# Editing a minibinder against a PadR family regulator

A tryptophan, flanked by a methionine and a histidine on the same helix, marks the binding site on this PadR family transcriptional regulator from Methanobacterium. Every structure and every effect on binding described here comes from computation, not experiment.

Target sequence: MSRSGIKQENLKDIHDKIEEIKGLNSLKMWILHVLEHGPKNGVEIMDAVGEHHNAFYNHINENILPPGHGNKQENVKWEFKKPLPGSVYPMLKKMVNENLIIKQHDGRYNITEGGLEIVYKIFGFPKDTNDESNREKAVKYALSEISVCILYLEDVQKEQLVYHKDLIVSLVERLKKIQDLIES

Starting binder sequence: GMDEYLRRMGSDPAGPKVLGSPSGFRLVTAQAFVFELMRSRPAADRARFERLLDRQIAQMKRAARRGDDLEPVVDEQLDQLLDFLDAIA

Computed backbone of the complex, before any changes:
């Protein structure tokens, strides 16, 4: 499982991420991506998807394409448009019905724990988010995953765990460092 | 690496249209994961992946020039990435 985003990923983790991407459509993936950082209404979602796309394209144009070949940026720039209400609002309704997002009383959509699991499986845990609620959800999710893994290990035969003593000691030391940070 | 792939995709007039589409985001995200994996794989695996990318670039540019719906093409190319990963496992 590659949700941590902390270490270089192995082949199984990459396979799992691509399977998750395959289960989405492009618009759903964009909507989840932009809601990771906090609630947005439909207009803000359309704008954020357009802004994210333009930033991605501008990065490529400025840093990847040779300067002598940059004459075509004007054609690509105006051809990409933010997604339209006719596609976005039906998808938002579908995603609410799937419990990936909720519609708040103020008309903004917010990503659920279920939606965040998909985002974390694909993109890993956020390194920078402005929304305290989503940051708290990420921490809770990470701790929950650790807890589940520990429950599994508690039931493994001692003889099998001895194989991995050094790794277990290392994990204890890393958790202790985290504990020490919060007690200072 | 991924920068080189993006440069090759963007060197053709159809390439920026693919990269800028919602469909392009899904595919590029998946391809970036495989690029990162290839940093630690044998040269033979990297060469095989580059040949797959060549085919994927050509296919996607043709579909974009024709004005085809890109979602089915992205789905097929995601399957090709999964098949590749199975083959080098």
């Amino acid at each position: 499982m590659s949700r941590s985003g902390i270490k270089q990923e192995n082949l199984k983790d990459i396979h799992d991420k691509i399977e998750e991407i395959k289960g989405l459509n492009s618009l759903k993936m964009w909507i989840l991506h932009v809601l990771e950082h906090g609630p947005k209404n439909g207009v803000e979602i359309m704008d954020a998807v357009g802004e994210h796309h333009n930033a991605f394209y501008n990065h490529i144009n400025e840093n990847i394409l040779p300067p002598g070949h940059g004459n075509k940026q004007e054609n690509v720039k105006w051809e990409f448009k933010k997604p339209l209400p006719g596609s976005v609002y039906p998808m938002l309704k579908k995603m609410v019905n799937e419990n990936l997002i909720i519609k708040q009383h103020d008309g903004r959509y917010n990503i659920t724990e279920g939606g965040l699991e998909i985002v974390y499986k694909i993109f890993g845990f956020p390194k920078d988010t402005n929304d305290e609620s989503n940051r708290e959800k990420a921490v809770k999710y990470a701790l929950s995953e650790i807890s589940v893994c520990i429950l599994y290990l508690e039931d493994v035969q001692k003889e099998q765990l001895v194989y991995h003593k050094d790794l277990i000691v290392s994990l204890v030391e890393r958790l202790k460092k985290i504990q020490d940070l919060i007690e200072s | 690496g991924m920068d080189e792939y993006l440069r090759r995709m963007g060197s053709d007039p159809a390439g920026p249209k693919v990269l800028g589409s919602p469909s392009g985001f899904r595919l590029v995200t998946a391809q970036a994961f495989v690029f990162e994996l290839m940093r630690s794989r044998p040269a033979a695996d990297r060469a095989r992946f580059e040949r797959l990318l060549d085919r994927q670039i050509a296919q996607m540019k043709r579909a974009a020039r024709r004005g085809d719906d890109l979602e089915p093409v992205v789905d097929e190319q995601l399957d090709q990435l999964l098949d590749f990963l199975d083959a080098i496992a």

The 89-residue binder meets the target mainly through its third and fifth helices, with help from the first and second. Each step edits the baseline, the best design so far, and is compared with it.

## Step 1: F33R

Binder Phe33, on helix 3, rests against the target's Ile14, Lys17, Ile21 and Ile122. What happens with arginine there?

Predicted affinity decreases, and the edit is dropped. The complex has no reliable pose, but a positive charge probably fits poorly among isoleucines and beside a lysine.

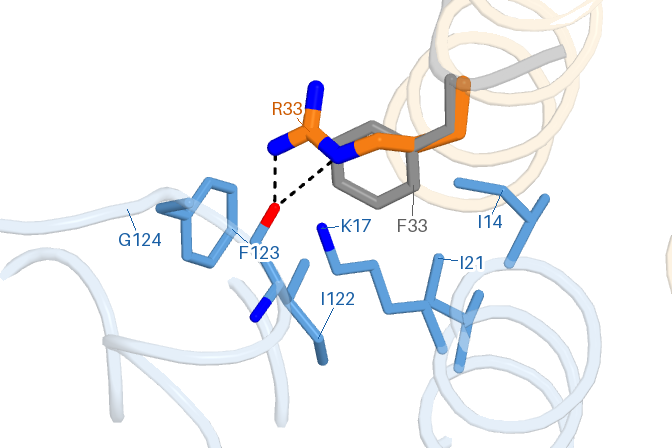
F33R beside target Ile14, Lys17, Ile21 and Ile122, with the old side chain gray, the new one orange and target residues blue. In every panel, a dashed line is a polar contact in that particular model; the text counts only contacts that most of the models share.

## Step 2: D3Y + R26Q

Binder Asp3, on helix 1, touches target Ile64. Binder Arg26, on helix 3, hydrogen-bonds to the target backbone at Ile21, Lys22 and Leu24 and lies against Asn25, Ser26 and Met29. How do tyrosine and glutamine fare in their places?

The pair brings a large decrease in predicted affinity and is discarded. The binder cannot be placed with confidence. Glutamine probably cannot reproduce arginine's reach and hydrogen bonds, although the tyrosine may share the blame.

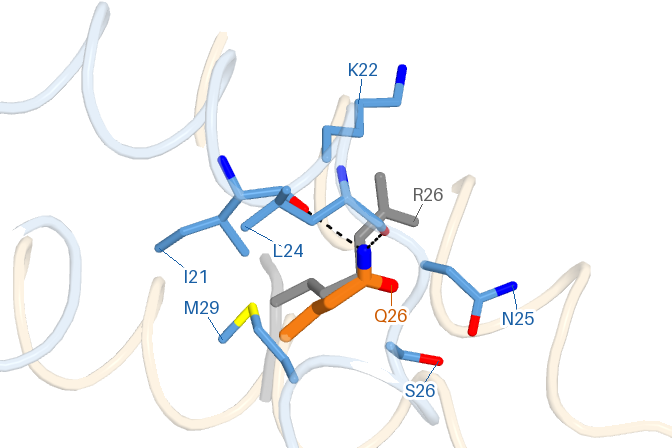
R26Q with target Ile21, Lys22, Leu24 and Ser26.

## Step 3: G20N + S23G

Binder Gly20, on helix 2, grazes target His53 and Phe80, while binder Ser23, on helix 3, makes a backbone hydrogen bond to target Ser26. What follows from changing them to asparagine and glycine, respectively?

Predicted affinity is essentially unchanged, so the baseline stays. Asn20 bonds to the backbone of target Glu79, and Gly23 keeps its backbone bond. Elsewhere, binder Asp3 leaves target Ile64 and binder Glu71 loses its bond to the backbone of target Ser26, so gains and losses may cancel.

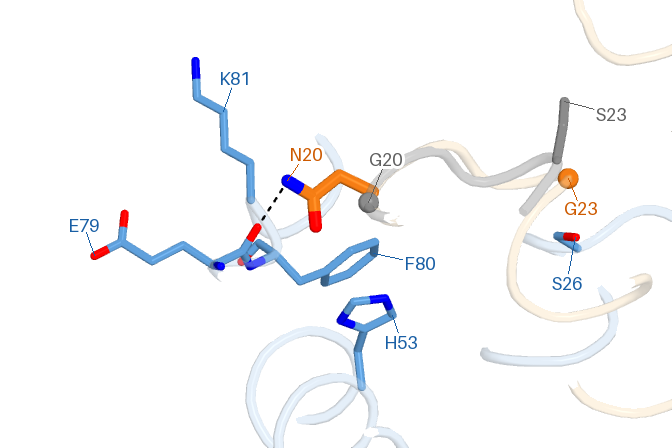
G20N + S23G near target Ser26, His53, Glu79 and Phe80, with the old binder laid onto the new pose.

## Step 4: S23K

Binder Ser23 meets target Ser26 through its backbone. What does a long, charged lysine do here?

Predicted affinity holds level, and the edit is not kept. Lys23 makes the same backbone bond, which suggests that the side chain matters little.

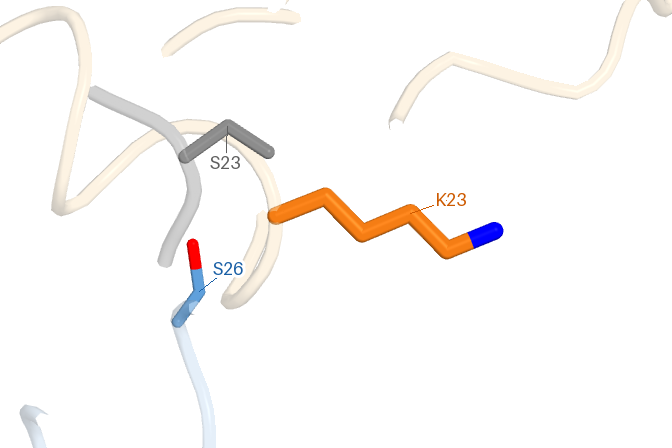
S23K beside target Ser26.

## Step 5: A30W

Binder Ala30, on helix 3, sits against target Ile18. How does the far larger tryptophan compare?

Predicted affinity decreases sharply, and alanine stays. No dependable pose emerges. The helix probably lies too close to the target here to admit an indole ring.

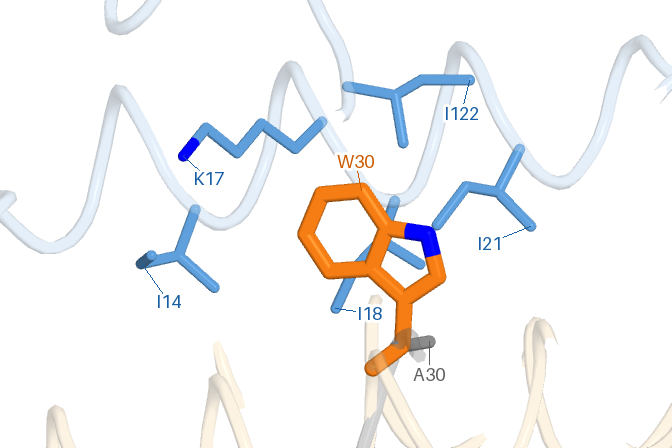
A30W near target Ile14, Ile18 and Ile21, with the variant laid onto the earlier design's pose.

## Step 6: F25G

Binder Phe25, on helix 3, nestles among the target's Met29, Trp30, His33 and Phe123. What is the effect of glycine?

A steep decrease in predicted affinity rules it out, and the binder's placement becomes uncertain. Removing the ring likely empties a largely aromatic pocket, and glycine may also loosen the helix.

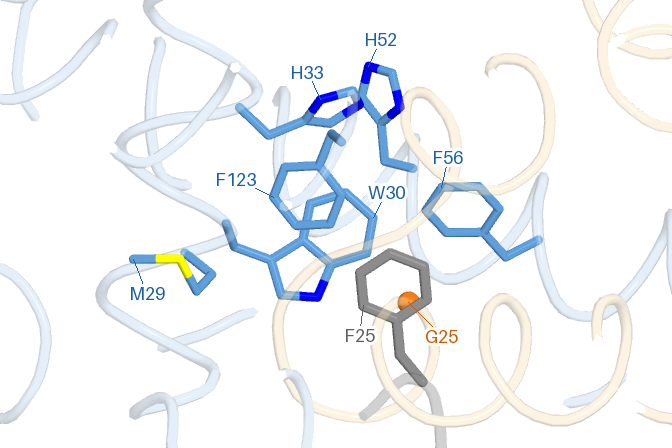
F25G among target Met29, Trp30, His33 and Phe123.

## Step 7: D79Y

Binder Asp79, on helix 5, forms a salt bridge with target Lys22. What if it becomes tyrosine?

Predicted affinity decreases greatly, so aspartate remains. Without a trustworthy pose the cause is an inference: neutral tyrosine cannot form the salt bridge, and its bulk may crowd the lysine.

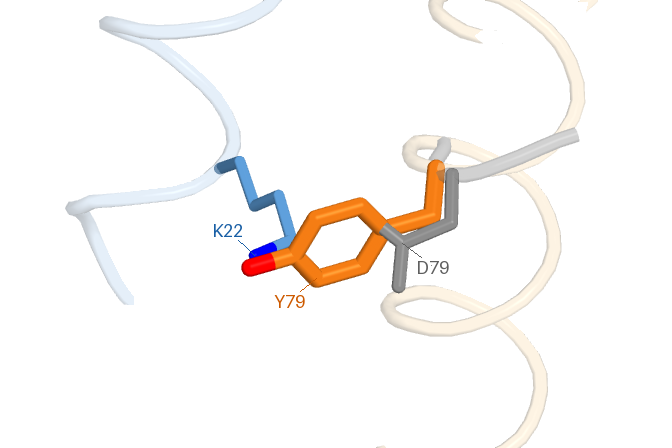
D79Y beside target Lys22, with the variant laid onto the earlier design's pose.

## Step 8: P16E

Binder Pro16, on helix 2, leans on target Val76. What does glutamate do in its place?

Predicted affinity increases greatly, and this design becomes the baseline. The pose shifts, bringing Glu16 against target Trp78. Binder Met2, Leu6 and Phe25 gain contacts with target Leu65, Tyr57 and Phe56, respectively, while the binder's backbone bonds to target Ser26 disappear. Removing proline's rigid ring may let this segment settle more favorably.

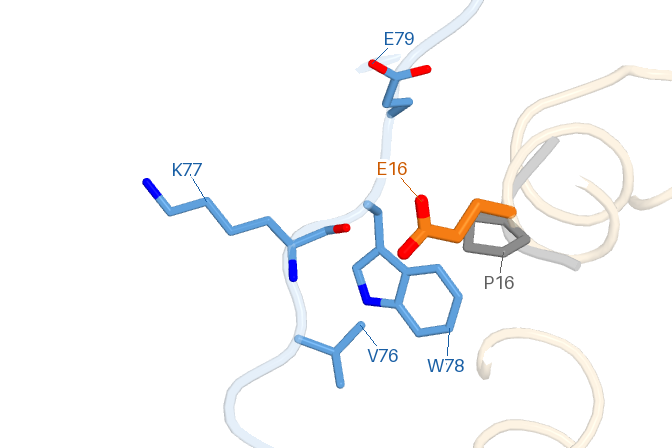
P16E near target Val76 and Trp78, with the old binder laid onto the new pose.

## Step 9: R39V

In the new baseline, binder Arg39, on helix 3, hydrogen-bonds to the backbone of target Ile64. How does valine compare?

There is no real change in predicted affinity, and the baseline stands. Val39 makes no lasting contact, while binder Pro22 regains its backbone bond to target Ser26. The arginine's bond appears dispensable.

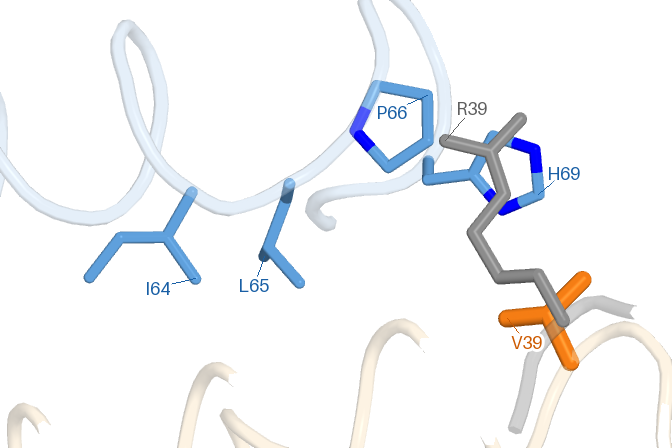
R39V near target Ile64, Leu65 and Pro66.

## Step 10: E16L + F33V

Binder Glu16 touches target Trp78, and binder Phe33 covers target Ile14, Lys17, Ile21 and Ile122. What comes of leucine at 16 with valine at 33?

Predicted affinity stays about the same, and neither edit is kept. In a shifted pose, Leu16 meets target Tyr57 and Trp78, while Val33 touches target Ile14, Lys17 and Ile18. Neither the charge nor the ring seems essential, though one edit could be offsetting the other.

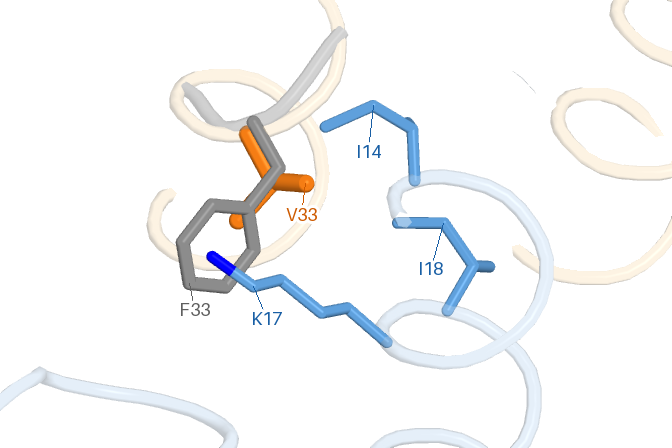
F33V with target Ile14, Lys17 and Ile18, with the old binder laid onto the new pose.

## Step 11: F25W + F33H

Binder Phe25 now contacts target Met29, Trp30, His33, Phe56 and Phe123, and binder Phe33 still lies by target Lys17 and the isoleucines. What happens with tryptophan at 25 and histidine at 33?

Predicted affinity increases, and both edits enter the baseline. The pose moves again. Trp25 keeps the same neighbors and may fill the pocket more fully. Binder His33 touches target Ile14 and Lys17 and hydrogen-bonds to the backbone of target Ile122, while binder Leu6 and Leu19 gain target Ile60. Neither edit is tested alone, so the credit cannot be divided.

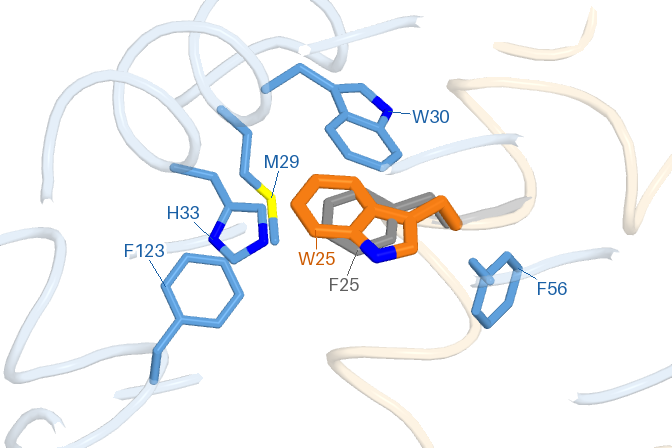
F25W among target Met29, Trp30, His33, Phe56 and Phe123, with the old binder laid onto the new pose.

## Step 12: S11Y + R26L

Binder Ser11, on helix 1, only brushes target His69, while binder Arg26 bonds to the target backbone at Ile21, Lys22 and Leu24. What do tyrosine at 11 and leucine at 26 bring?

The result is a large decrease in predicted affinity, with no convincing pose, and both are dropped. Leucine's side chain cannot donate hydrogen bonds. Together with step 2, this points to the loss of Arg26, although each step includes another edit.

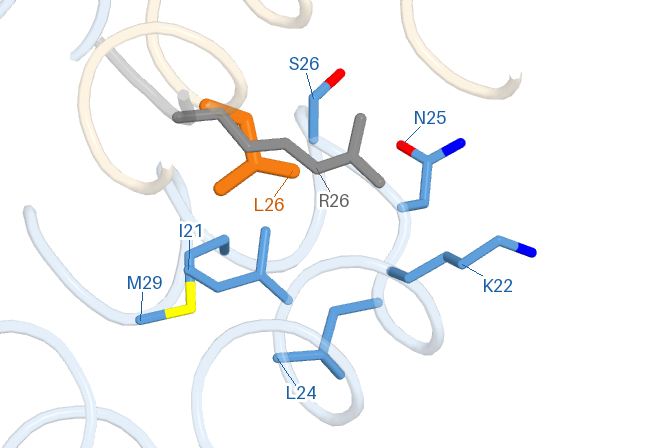
R26L with target Ile21, Lys22, Leu24 and Ser26.

## Step 13: G24F

Binder Gly24, on helix 3, has no lasting contact with the target. What does phenylalanine do there?

Predicted affinity increases, and the edit joins the baseline. Phe24 lies against target Phe56, and binder Leu19 and Thr29 pick up target Leu65 and Ile21, respectively. Binder Pro22 moves its backbone bond from target Ser26 to Trp30. The new ring probably buries hydrophobic surface, and replacing glycine may steady the helix.

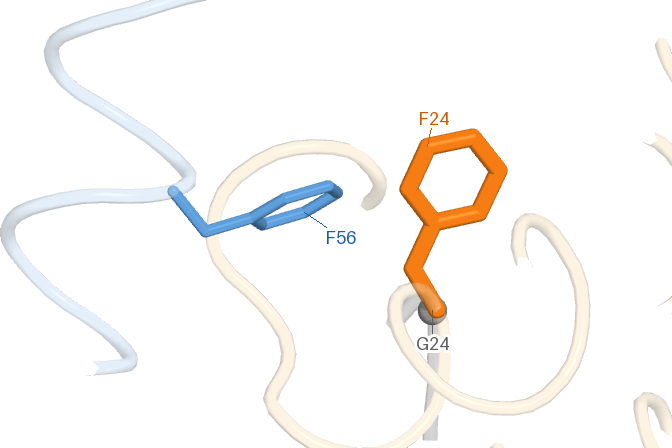
G24F beside target Phe56.

## Step 14: L6V

Binder Leu6, on helix 1, rests on target Ile60 and Ile64. How does the shorter valine fare?

Predicted affinity barely moves, and leucine stays. Val6 reaches both isoleucines, so either hydrophobic side chain seems adequate, although binder Thr29 loses touch with target Ile21.

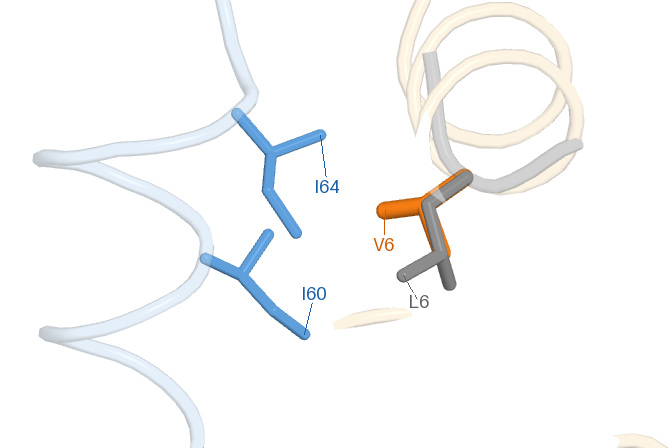
L6V with target Ile60 and Ile64.

## Step 15: L19V

Binder Leu19, on helix 2, contacts target Tyr57, Ile60 and Leu65. What does valine do here?

The baseline is retained, with predicted affinity much the same. Val19 gives up Leu65 but keeps Tyr57 and Ile60, which apparently suffice.

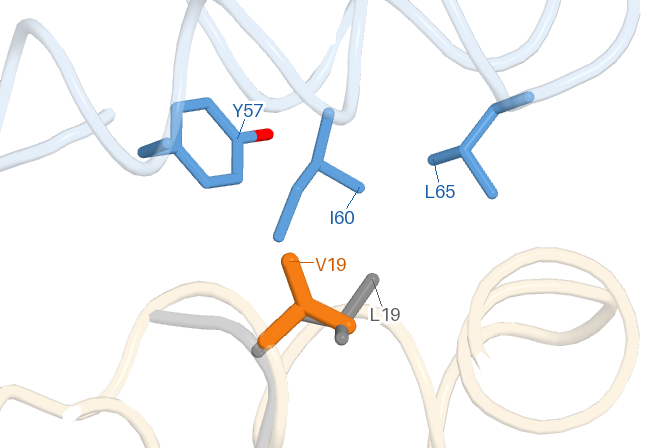
L19V with target Tyr57, Ile60 and Leu65.

## Step 16: L19Q

What if binder Leu19, against the same target Tyr57, Ile60 and Leu65, becomes glutamine?

Predicted affinity decreases, and the edit is set aside. Gln19 only skims target Tyr57, Ile60 and Phe80. Binder Phe24 also loses target Phe56, and binder Trp25 loses target Met29. Since valine is tolerated, this patch probably cares more about hydrophobicity than length.

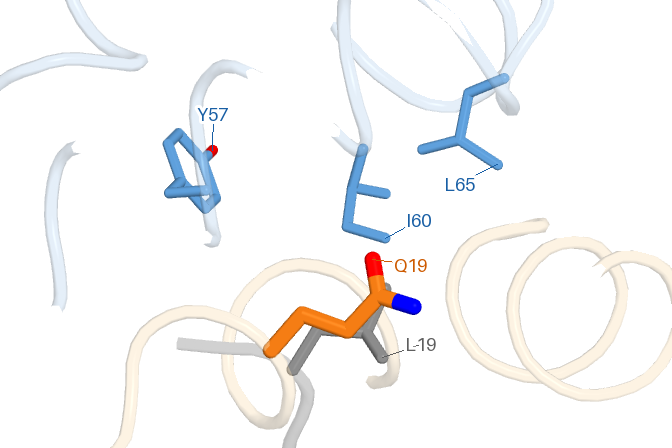
L19Q with target Tyr57, Ile60 and Leu65.

## Step 17: R7I

Binder Arg7, on helix 1, hydrogen-bonds to the backbone of target Ile64. What is the effect of isoleucine?

Predicted affinity is about even, so arginine remains. Ile7 rests on target Ile64 and Pro66, and this nonpolar contact may compensate for the lost bond.

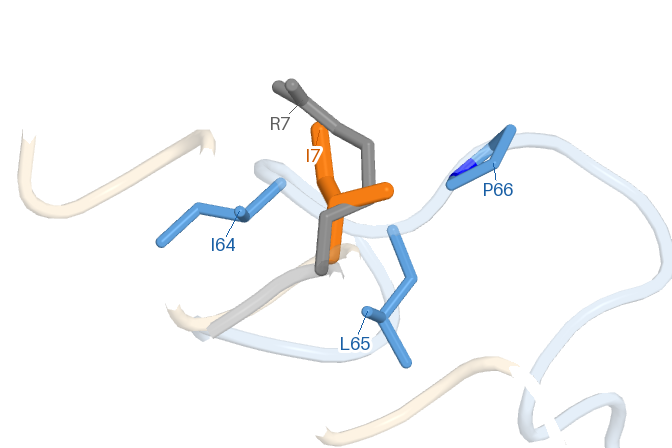
R7I with target Ile64 and Pro66.

## Step 18: E16Q

Binder Glu16 now touches and hydrogen-bonds to target His69. What happens with its neutral counterpart, glutamine?

No appreciable change in predicted affinity follows, and the baseline holds. Gln16 leaves His69 and only grazes target Tyr57 and Trp78. The gain in step 8 therefore probably owes more to losing proline than to adding a charge.

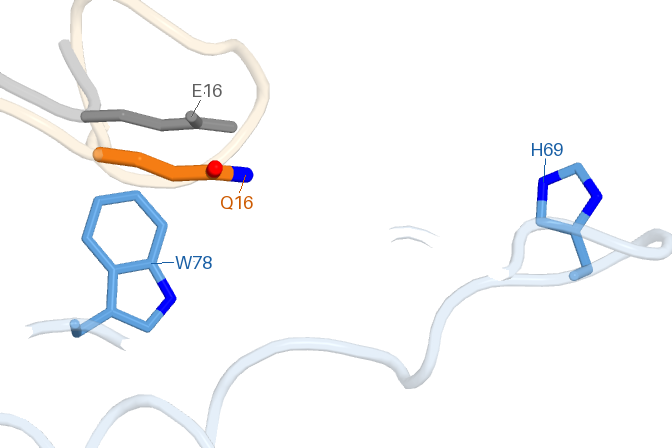
E16Q near target His69 and Trp78.

## The resulting design

The best design comes from step 13 and carries P16E + G24F + F25W + F33H. Its predicted affinity is far higher than that of the starting binder, and its interface is modelled with confidence.

Final binder sequence: GMDEYLRRMGSDPAGEKVLGSPSFWRLVTAQAHVFELMRSRPAADRARFERLLDRQIAQMKRAARRGDDLEPVVDEQLDQLLDFLDAIA

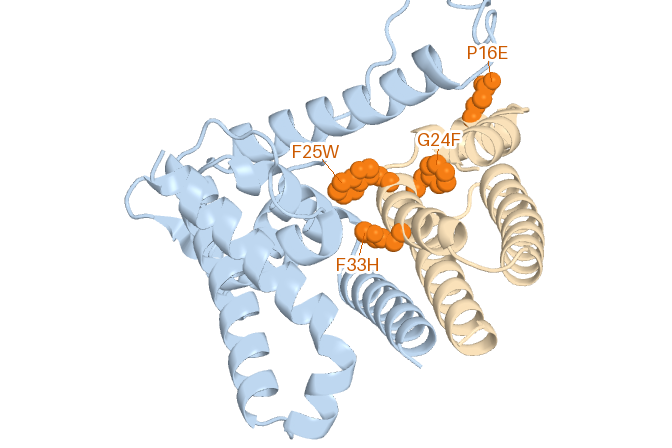
The whole final complex, with the target pale blue, the binder pale orange and side chains that differ from the start as orange spheres.

## What this target wants

The predictions favor a large aromatic at binder position 25, beside target Trp30, and phenylalanine at 24, against target Phe56. They favor keeping binder Arg26 for its bonds to the target backbone, a small residue at 30, and binder Asp79 opposite target Lys22. Binder Leu78, Leu82 and Leu85 cover the target helix from Ile14 to Lys22 in the model, but go untested.

Leucine or valine suits binder positions 6 and 19. Position 33 accepts phenylalanine or, alongside other edits, valine or histidine, and position 16 takes glutamate or glutamine. Positions 7, 23 and 39 appear tolerant.

The predictions argue against proline at binder position 16, glutamine at 19, glycine at 25, bulk at 30, arginine at 33 and tyrosine at 79.